# Nanobody variants against a Parazoarcus communis antitoxin

The target is the antitoxin Xre/MbcA/ParS-like toxin-binding domain-containing protein from Parazoarcus communis. The binder is a nanobody (VHH), and its starting design has no reliable placement on the target. Nothing here is measured: the structures and all effects on binding are computed predictions.

Target sequence: MCLRDTAAMKLTRRRAMDCETLPDFSRLSEDERASYIDELAHDVWSDSDAAVQYLTTPSKHFGGVSPVDISRSSDGASKVCIQLFRLYYGIFQ

Starting design: DVQLVESGGGLVHPGGSLRLSCAASGRNFSVYTMGWFRQAPGKDREFVAAIGPTFGRTYYADSVQGRFTISRDNDKNSVYLQMNSLKPEDTAVYYCAAGLFRSRSTSPGSYSYWGRGTQVTVSS

The predicted pose of the binder on its target:
Amino acid sequence: MCLRDTAAMKLTRRRAMDCETLPDFSRLSEDERASYIDELAHDVWSDSDAAVQYLTTPSKHFGGVSPVDISRSSDGASKVCIQLFRLYYGIFQ
Amino acid sequence: DVQLVESGGGLVHPGGSLRLSCAASGRNFSVYTMGWFRQAPGKDREFVAAIGPTFGRTYYADSVQGRFTISRDNDKNSVYLQMNSLKPEDTAVYYCAAGLFRSRSTSPGSYSYWGRGTQVTVSS
């Protein structure tokens, strides 16, 4: 829906929450991207062990790469961010 | 870089209220954890409150829990600290801070950007 069809960049940036915009990860450093994704994951799961397990577990959704590893790039951080928004709001199950 | 400017400090009687504001400038305000710290004369800077960047999760020092409320308005690049039931021991210079760390760290060294501070004095 708001973030489903990669149209997030063109359509739904303004609606991510209500469908709010994603951060512009290309303007962030690698450390800023990592820190933001870590914070976001811990907001999705109030249990820190669950958040860490998500971040460090390789996923076929990311081509066998863990969310923390793929988040090192701007594109990867965007993909992880979109997945975390979907999990948080339950919108695109 | 982020530049931070605090306002709203002043003199207030015990039991009174104040609302501090922190105006942020610079890029990417919405991705930073924002915090308030305070420093009384002769003491180390201590953690007061923090608010996360996206979902707005808040954290408070035990000494202010239930009396202070942190909030943020990303449209206005601003952070607020509503301080109620003020006590003489709340007297300090209050600093706005920004960092990329989770609010798990209450250390001043975990925050990269700081304002110049605003004085709060609670006295008869």

Residues are numbered sequentially along each chain, with no antibody numbering scheme.

## 1. Y32G

The mutation strips the aromatic side chain from binder Tyr32 in CDR1, whose contacts are undefined. The design is inferior to the start by the score. It also lacks a dependable pose, so contacts offer no explanation, though glycine may loosen the loop.

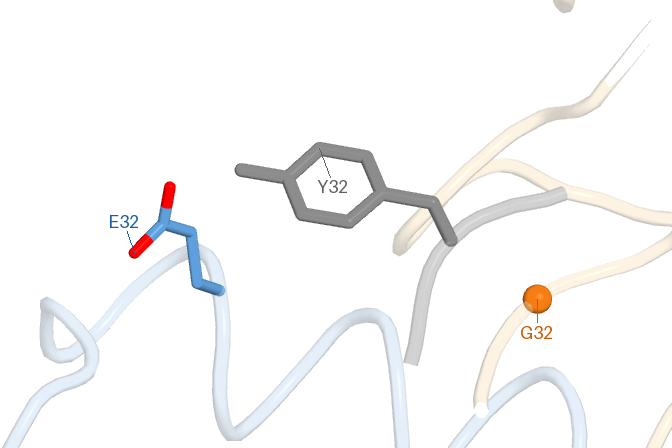
Y32G near target Glu32, with the old side chain gray, the new one orange and target residues blue. These views use one predicted model apiece and draw its polar contacts as dashes; a bond that most other predictions lack is treated as absent in the text.

## 2. V31Y+T54V

Binder Val31 in CDR1 becomes a bulky tyrosine, and Thr54 in CDR2 a nonpolar valine. Neither original residue has assignable partners. The pair is expected to hurt, so the start is retained. Placement remains uncertain, and this comparison cannot separate the two mutations.

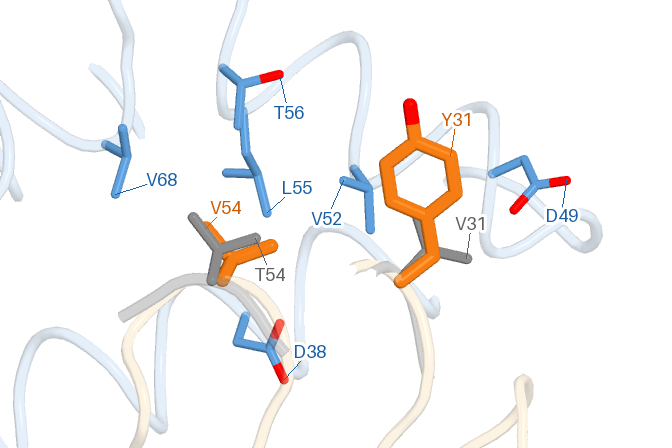
V31Y+T54V, with the old binder laid onto the new pose, near target Asp38, Asp49, Val52 and Leu55.

## 3. L100D

Binder Leu100 in CDR3, also without defined contacts, becomes a shorter, negatively charged aspartate. By the score, this is inferior to the start. No trustworthy pose emerges to show whether the added charge or the lost hydrophobic surface matters.

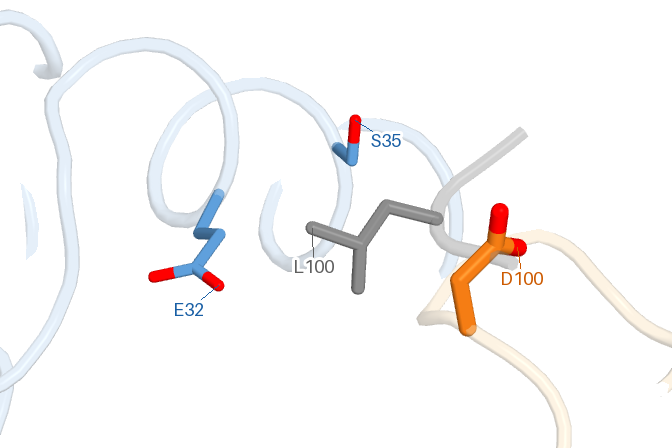
L100D near target Glu32 and Ser35.

## 4. F55L+L100Y

The binder loses an aromatic ring at Phe55 in CDR2 and gains one at Leu100, neither having established partners. Together the mutations are expected to hurt, and the start remains the best design so far. The binder is still unplaced, leaving the cause open.

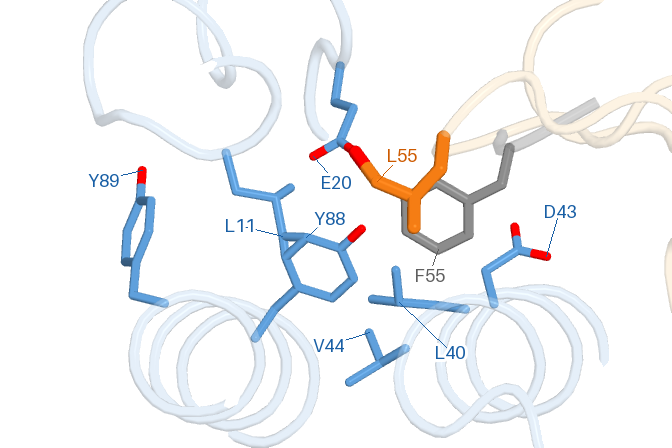
F55L near target Leu40, Asp43, Tyr88 and Tyr89.

## 5. T54V

Binder Thr54, with no assignable contacts, now changes alone, trading its hydroxyl for a methyl group. The design is far superior by the score and becomes the best design so far.

The nanobody now settles on a largely helical, acidic surface, with Val54 against target Tyr36, Glu39 and Leu40. Valine probably suits this partly hydrophobic patch because it keeps threonine's shape without burying a hydroxyl. The result also points to V31Y as the liability in design 2.

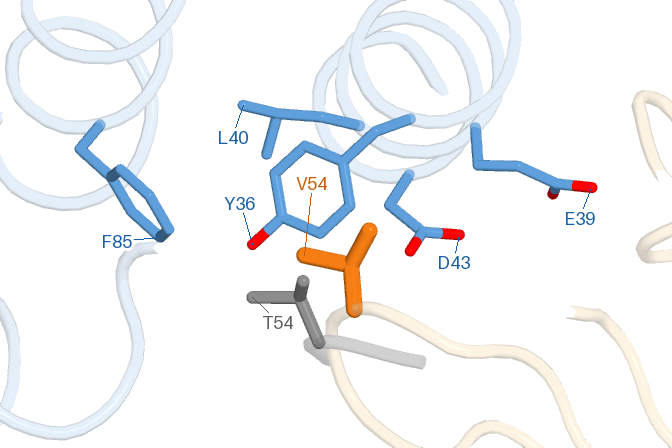
T54V among target Tyr36, Glu39 and Leu40.

## 6. P53D

Binder Pro53 in CDR2, which rests against target Glu39, becomes aspartate. This is expected to hurt greatly and is dropped. The pose becomes unreliable, plausibly because a carboxylate repels Glu39 while the loop loses proline's rigidity.

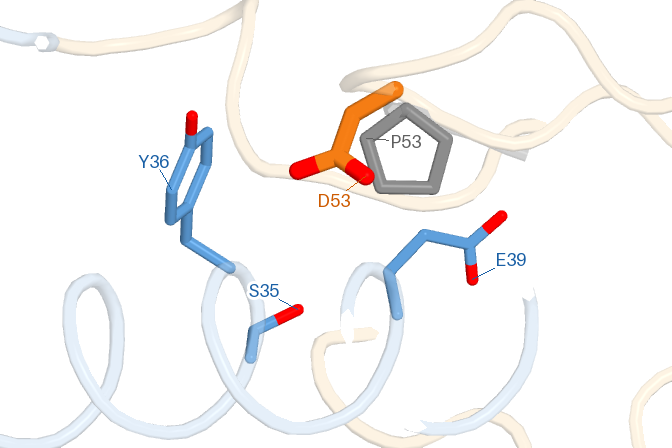
P53D near target Ser35, Tyr36 and Glu39.

## 7. V54S

A small, polar serine replaces binder Val54, which touches target Tyr36, Glu39 and Leu40. The design is inferior by the score, so valine stays. Ser54 reaches only Tyr36, and a new contact between binder Pro53 and that ring does not compensate. Both serine and threonine trail valine, suggesting a preference for nonpolar filling.

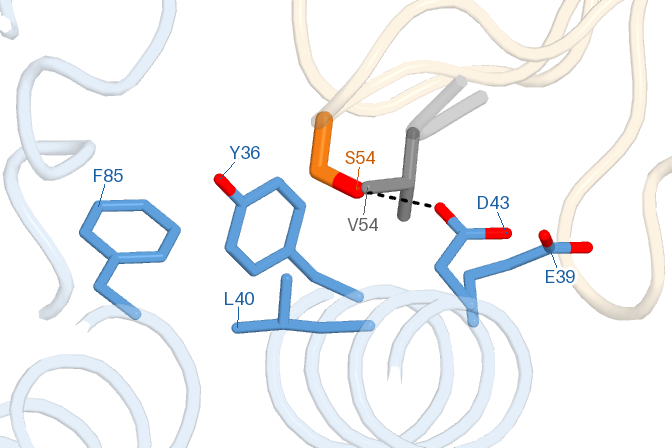
V54S beside target Tyr36, Glu39 and Leu40.

## 8. R27L+F55L

Binder Arg27 in CDR1 lies near the like-charged target Arg27, while binder Phe55 nestles against target Leu40, Asp43, Phe85 and Tyr88. Both become leucine. The score is essentially unchanged, and neither mutation is carried forward.

Leu27 has no lasting partner. Leu55 keeps Asp43 and Tyr88 and adds a backbone hydrogen bond to Asp43, but loses Leu40 and Phe85. Reduced repulsion may offset reduced packing, or both changes may matter little.

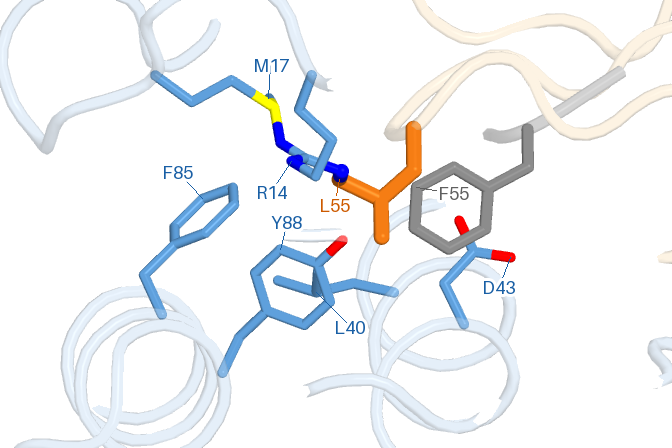
F55L among target Leu40, Asp43, Phe85 and Tyr88.

## 9. L100H

Histidine replaces binder Leu100, which lies along a target helix at Asp31, Glu32 and Ser35. The mutation is expected to hurt badly and is set aside. The binder loses its defined placement, perhaps because a flat, polar ring fits this surface less well than leucine.

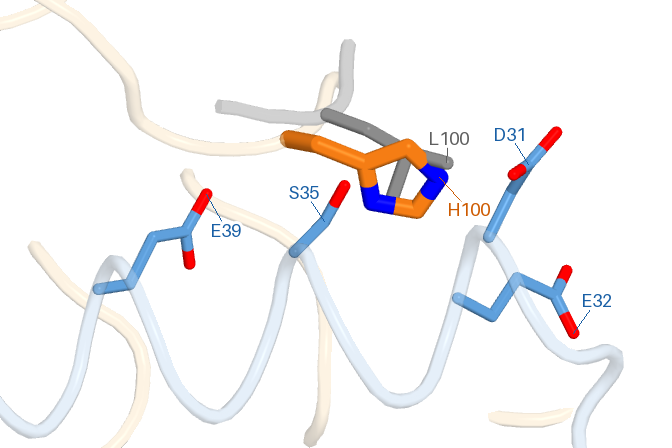
L100H beside target Asp31, Glu32 and Ser35.

## 10. V31I

Binder Val31 sits against target Leu28, Glu32 and Tyr36, and isoleucine lengthens it by one carbon. By the score, the result is far inferior to the best design so far. No convincing pose remains. A tight space would explain this and agree with the tyrosine result in design 2.

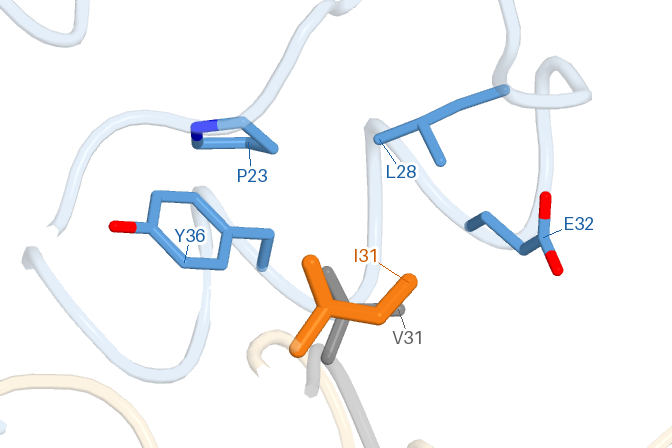
V31I among target Pro23, Leu28, Glu32 and Tyr36.

## 11. F55Y

The mutation adds a hydroxyl to binder Phe55, whose partners are target Leu40, Asp43, Phe85 and Tyr88. It is expected to hurt, and phenylalanine stays.

Tyr55 trades Phe85 for target Met17 and gains a backbone hydrogen bond to Asp43. Binder Arg57 gains a hydrogen bond to the backbone of target His42, while binder Val54 loses target Glu39. Accommodating the hydroxyl may shift CDR2 from its preferred seat.

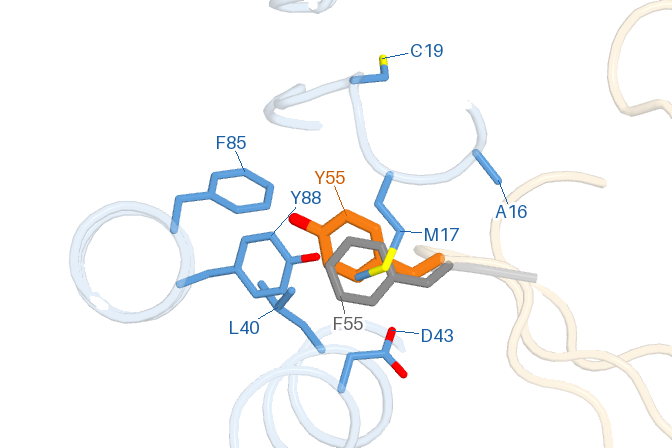
F55Y near target Met17, Leu40, Asp43, Phe85 and Tyr88.

## 12. L100K+F101V

Binder Leu100, against target Asp31, Glu32 and Ser35, becomes lysine. Neighboring Phe101, which touches target Ala34, Ser35 and Asp38 and makes a backbone hydrogen bond to Ser35, becomes valine. The pair is far inferior by the score and is dropped. Despite a positive charge near acidic residues, the pose becomes uncertain, and this design alone cannot assign the blame.

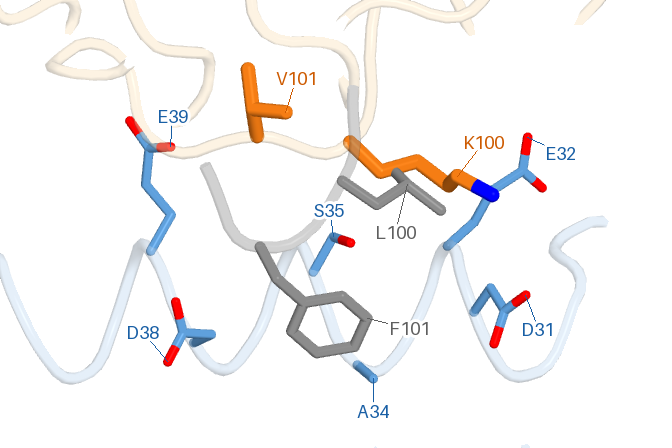
L100K+F101V near target Asp31, Glu32, Ala34, Ser35 and Asp38.

## 13. F101V

Only binder Phe101 changes, removing the ring that meets target Ala34, Ser35 and Asp38. This is expected to help, and F101V joins T54V in the best design so far.

Val101 merely grazes target Ser35 and Glu39. Binder Arg102, however, gains a salt bridge to target Asp38, plus packing and a hydrogen bond with target His42. Hydrogen bonds to Glu39 from binder Thr33 and the Arg102 backbone disappear. The smaller residue may let CDR3 resettle so that Arg102 engages. This also implicates L100K in design 12.

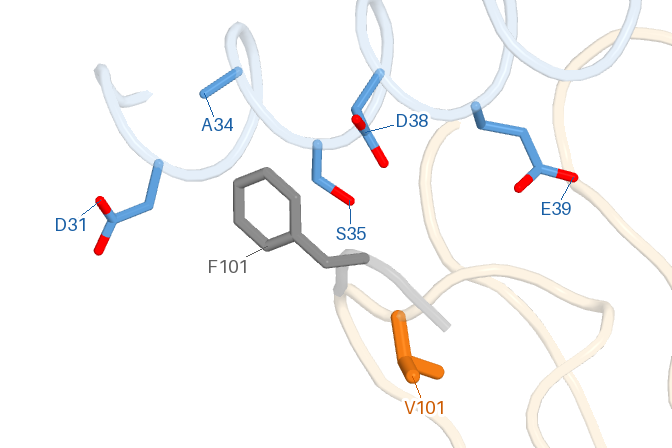
F101V near target Ala34, Ser35, Asp38 and Glu39.

## 14. G52I

Binder Gly52 in CDR2, in faint contact with target Glu39, becomes a branched isoleucine. The design is far inferior by the score, so glycine remains. The binder can no longer be placed reliably. There may be no room for this side chain, or the loop may need glycine's backbone freedom.

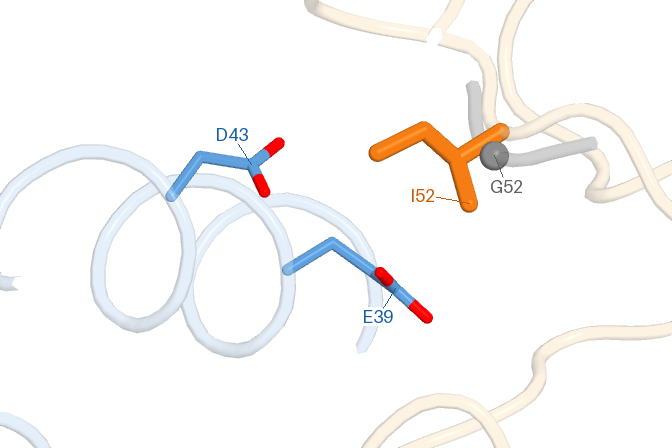
G52I near target Glu39 and Asp43.

## 15. L100T

A shorter, polar threonine replaces binder Leu100 against target Asp31, Glu32 and Ser35. The change is expected to hurt substantially and is not kept.

Thr100 packs against Glu32 alone and makes a backbone hydrogen bond to Ser35. In CDR1, binder Val31 gains target Pro23, but binder Asn28 loses its packing and hydrogen bond with Glu32. Binder Arg27 exchanges a hydrogen bond to the target Arg27 backbone for a close approach of like charges. Leucine may therefore help position both loops.

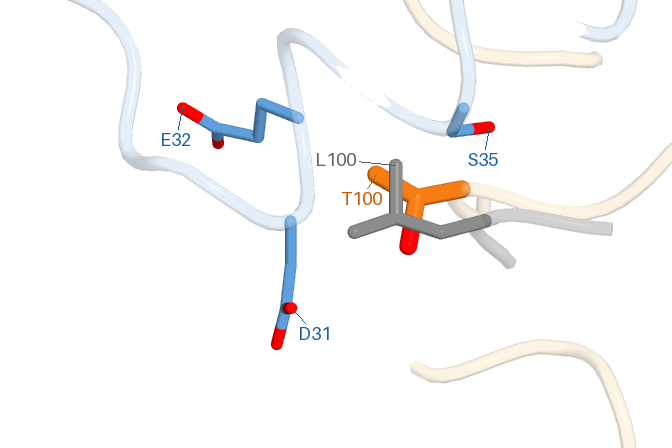
L100T beside target Asp31, Glu32 and Ser35.

## 16. L100H

Histidine again replaces binder Leu100 at target Asp31, Glu32 and Ser35, now with valine next door. The design is far inferior by the score and is discarded. Its placement is again unresolved, suggesting that the bulk of binder Phe101 was not what disfavored histidine.

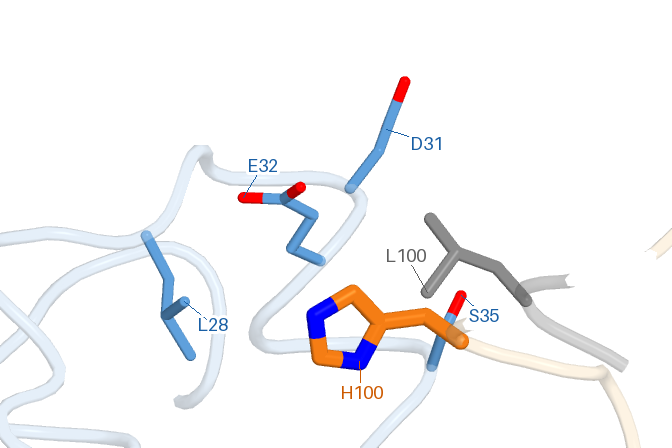
L100H near target Leu28, Asp31, Glu32 and Ser35.

## 17. R27K+S103A

Binder Arg27, hydrogen-bonded to the target Arg27 backbone, becomes lysine. Binder Ser103 in CDR3, which hydrogen-bonds to target Glu39 through both backbone and side chain, becomes alanine. The pair is superior by the score, and both mutations enter the best design so far.

Lys27 has no persistent contact, and Ala103 keeps only the backbone bond. The salt bridge from binder Arg102 to target Asp38 disappears, as does a hydrogen bond from binder Arg104 to the target His42 backbone. These losses do not explain the gain, and neither mutation can be credited alone.

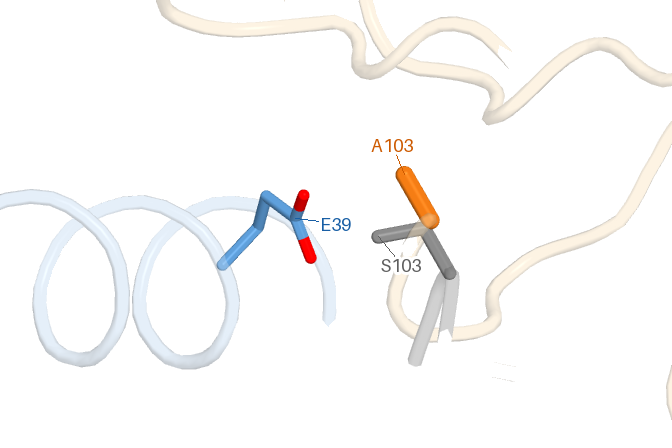
S103A beside target Glu39.

## 18. Y32M

Binder Tyr32, which leans on target Glu32 and hydrogen-bonds to it, becomes a flexible methionine. This is expected to hurt severely, so tyrosine stays.

Met32 finds no stable partner. Binder Asn28 loses its bond to the target Arg27 backbone, and binder Val31 loses Glu32, although binder Arg102 regains its salt bridge to target Asp38. Tyrosine's ring and hydroxyl probably anchor CDR1.

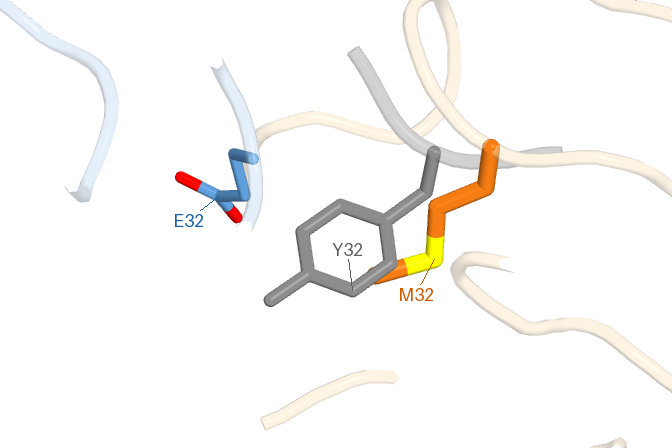
Y32M beside target Glu32.

## 19. N28I

Isoleucine replaces binder Asn28, which contacts target Leu28 and Glu32 and hydrogen-bonds to Glu32 and the target Arg27 backbone. The design is inferior by the score and is not retained. Ile28 only rests against target Arg27. Losing the amide's hydrogen bonds likely outweighs the restored salt bridge between binder Arg102 and target Asp38.

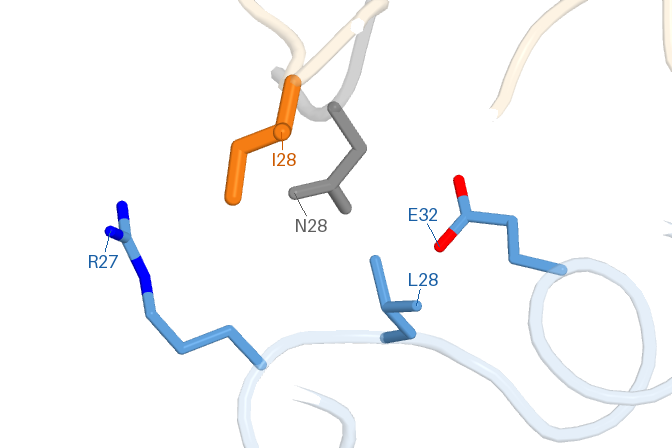
N28I near target Arg27, Leu28 and Glu32.

## The best design and what the predictions favor

Design 17 ranks highest, carrying R27K+T54V+F101V+S103A. It is far superior to the start by the score, and its interface is predicted with moderate confidence.

Final sequence: DVQLVESGGGLVHPGGSLRLSCAASGKNFSVYTMGWFRQAPGKDREFVAAIGPVFGRTYYADSVQGRFTISRDNDKNSVYLQMNSLKPEDTAVYYCAAGLVRARSTSPGSYSYWGRGTQVTVSS

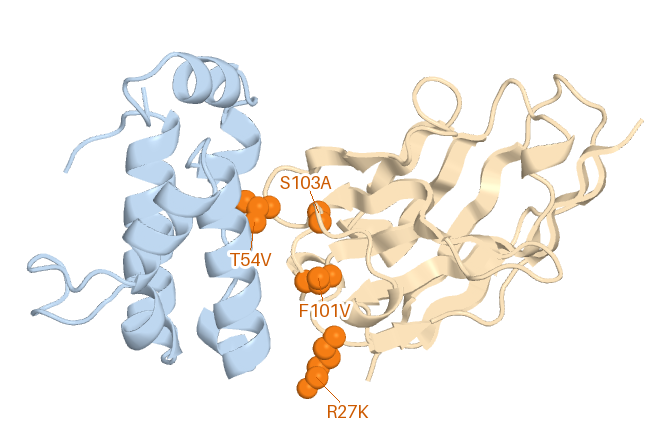
The whole final complex, with the target pale blue, the binder pale orange and side chains that differ from the start as orange spheres.

In CDR2, the predictions favor nonpolar packing: Val54 against target Tyr36, Glu39 and Leu40, and Phe55 against target Leu40, Asp43, Phe85 and Tyr88. Binder Gly52 and Pro53 appear to support that fit, while Arg57 forms a salt bridge with target Asp43.

In CDR1, they favor the hydrogen-bond donors Asn28 and Tyr32 around target Glu32, with a compact Val31 beside them. In CDR3, they favor leucine at position 100 and valine over phenylalanine at 101. Binder Arg102 hydrogen-bonds to target His42 and Ser48, and the binder's Ala103 backbone meets target Glu39.

The predictions disfavor extra bulk at binder positions 31 and 52, aspartate at 53, hydroxyls at 54 and 55, nonpolar replacements at 28 and 32, and polar or charged residues at 100. Acidic as this surface is, it appears to reward close nonpolar fit and well-placed hydrogen bonds more than an extra salt bridge.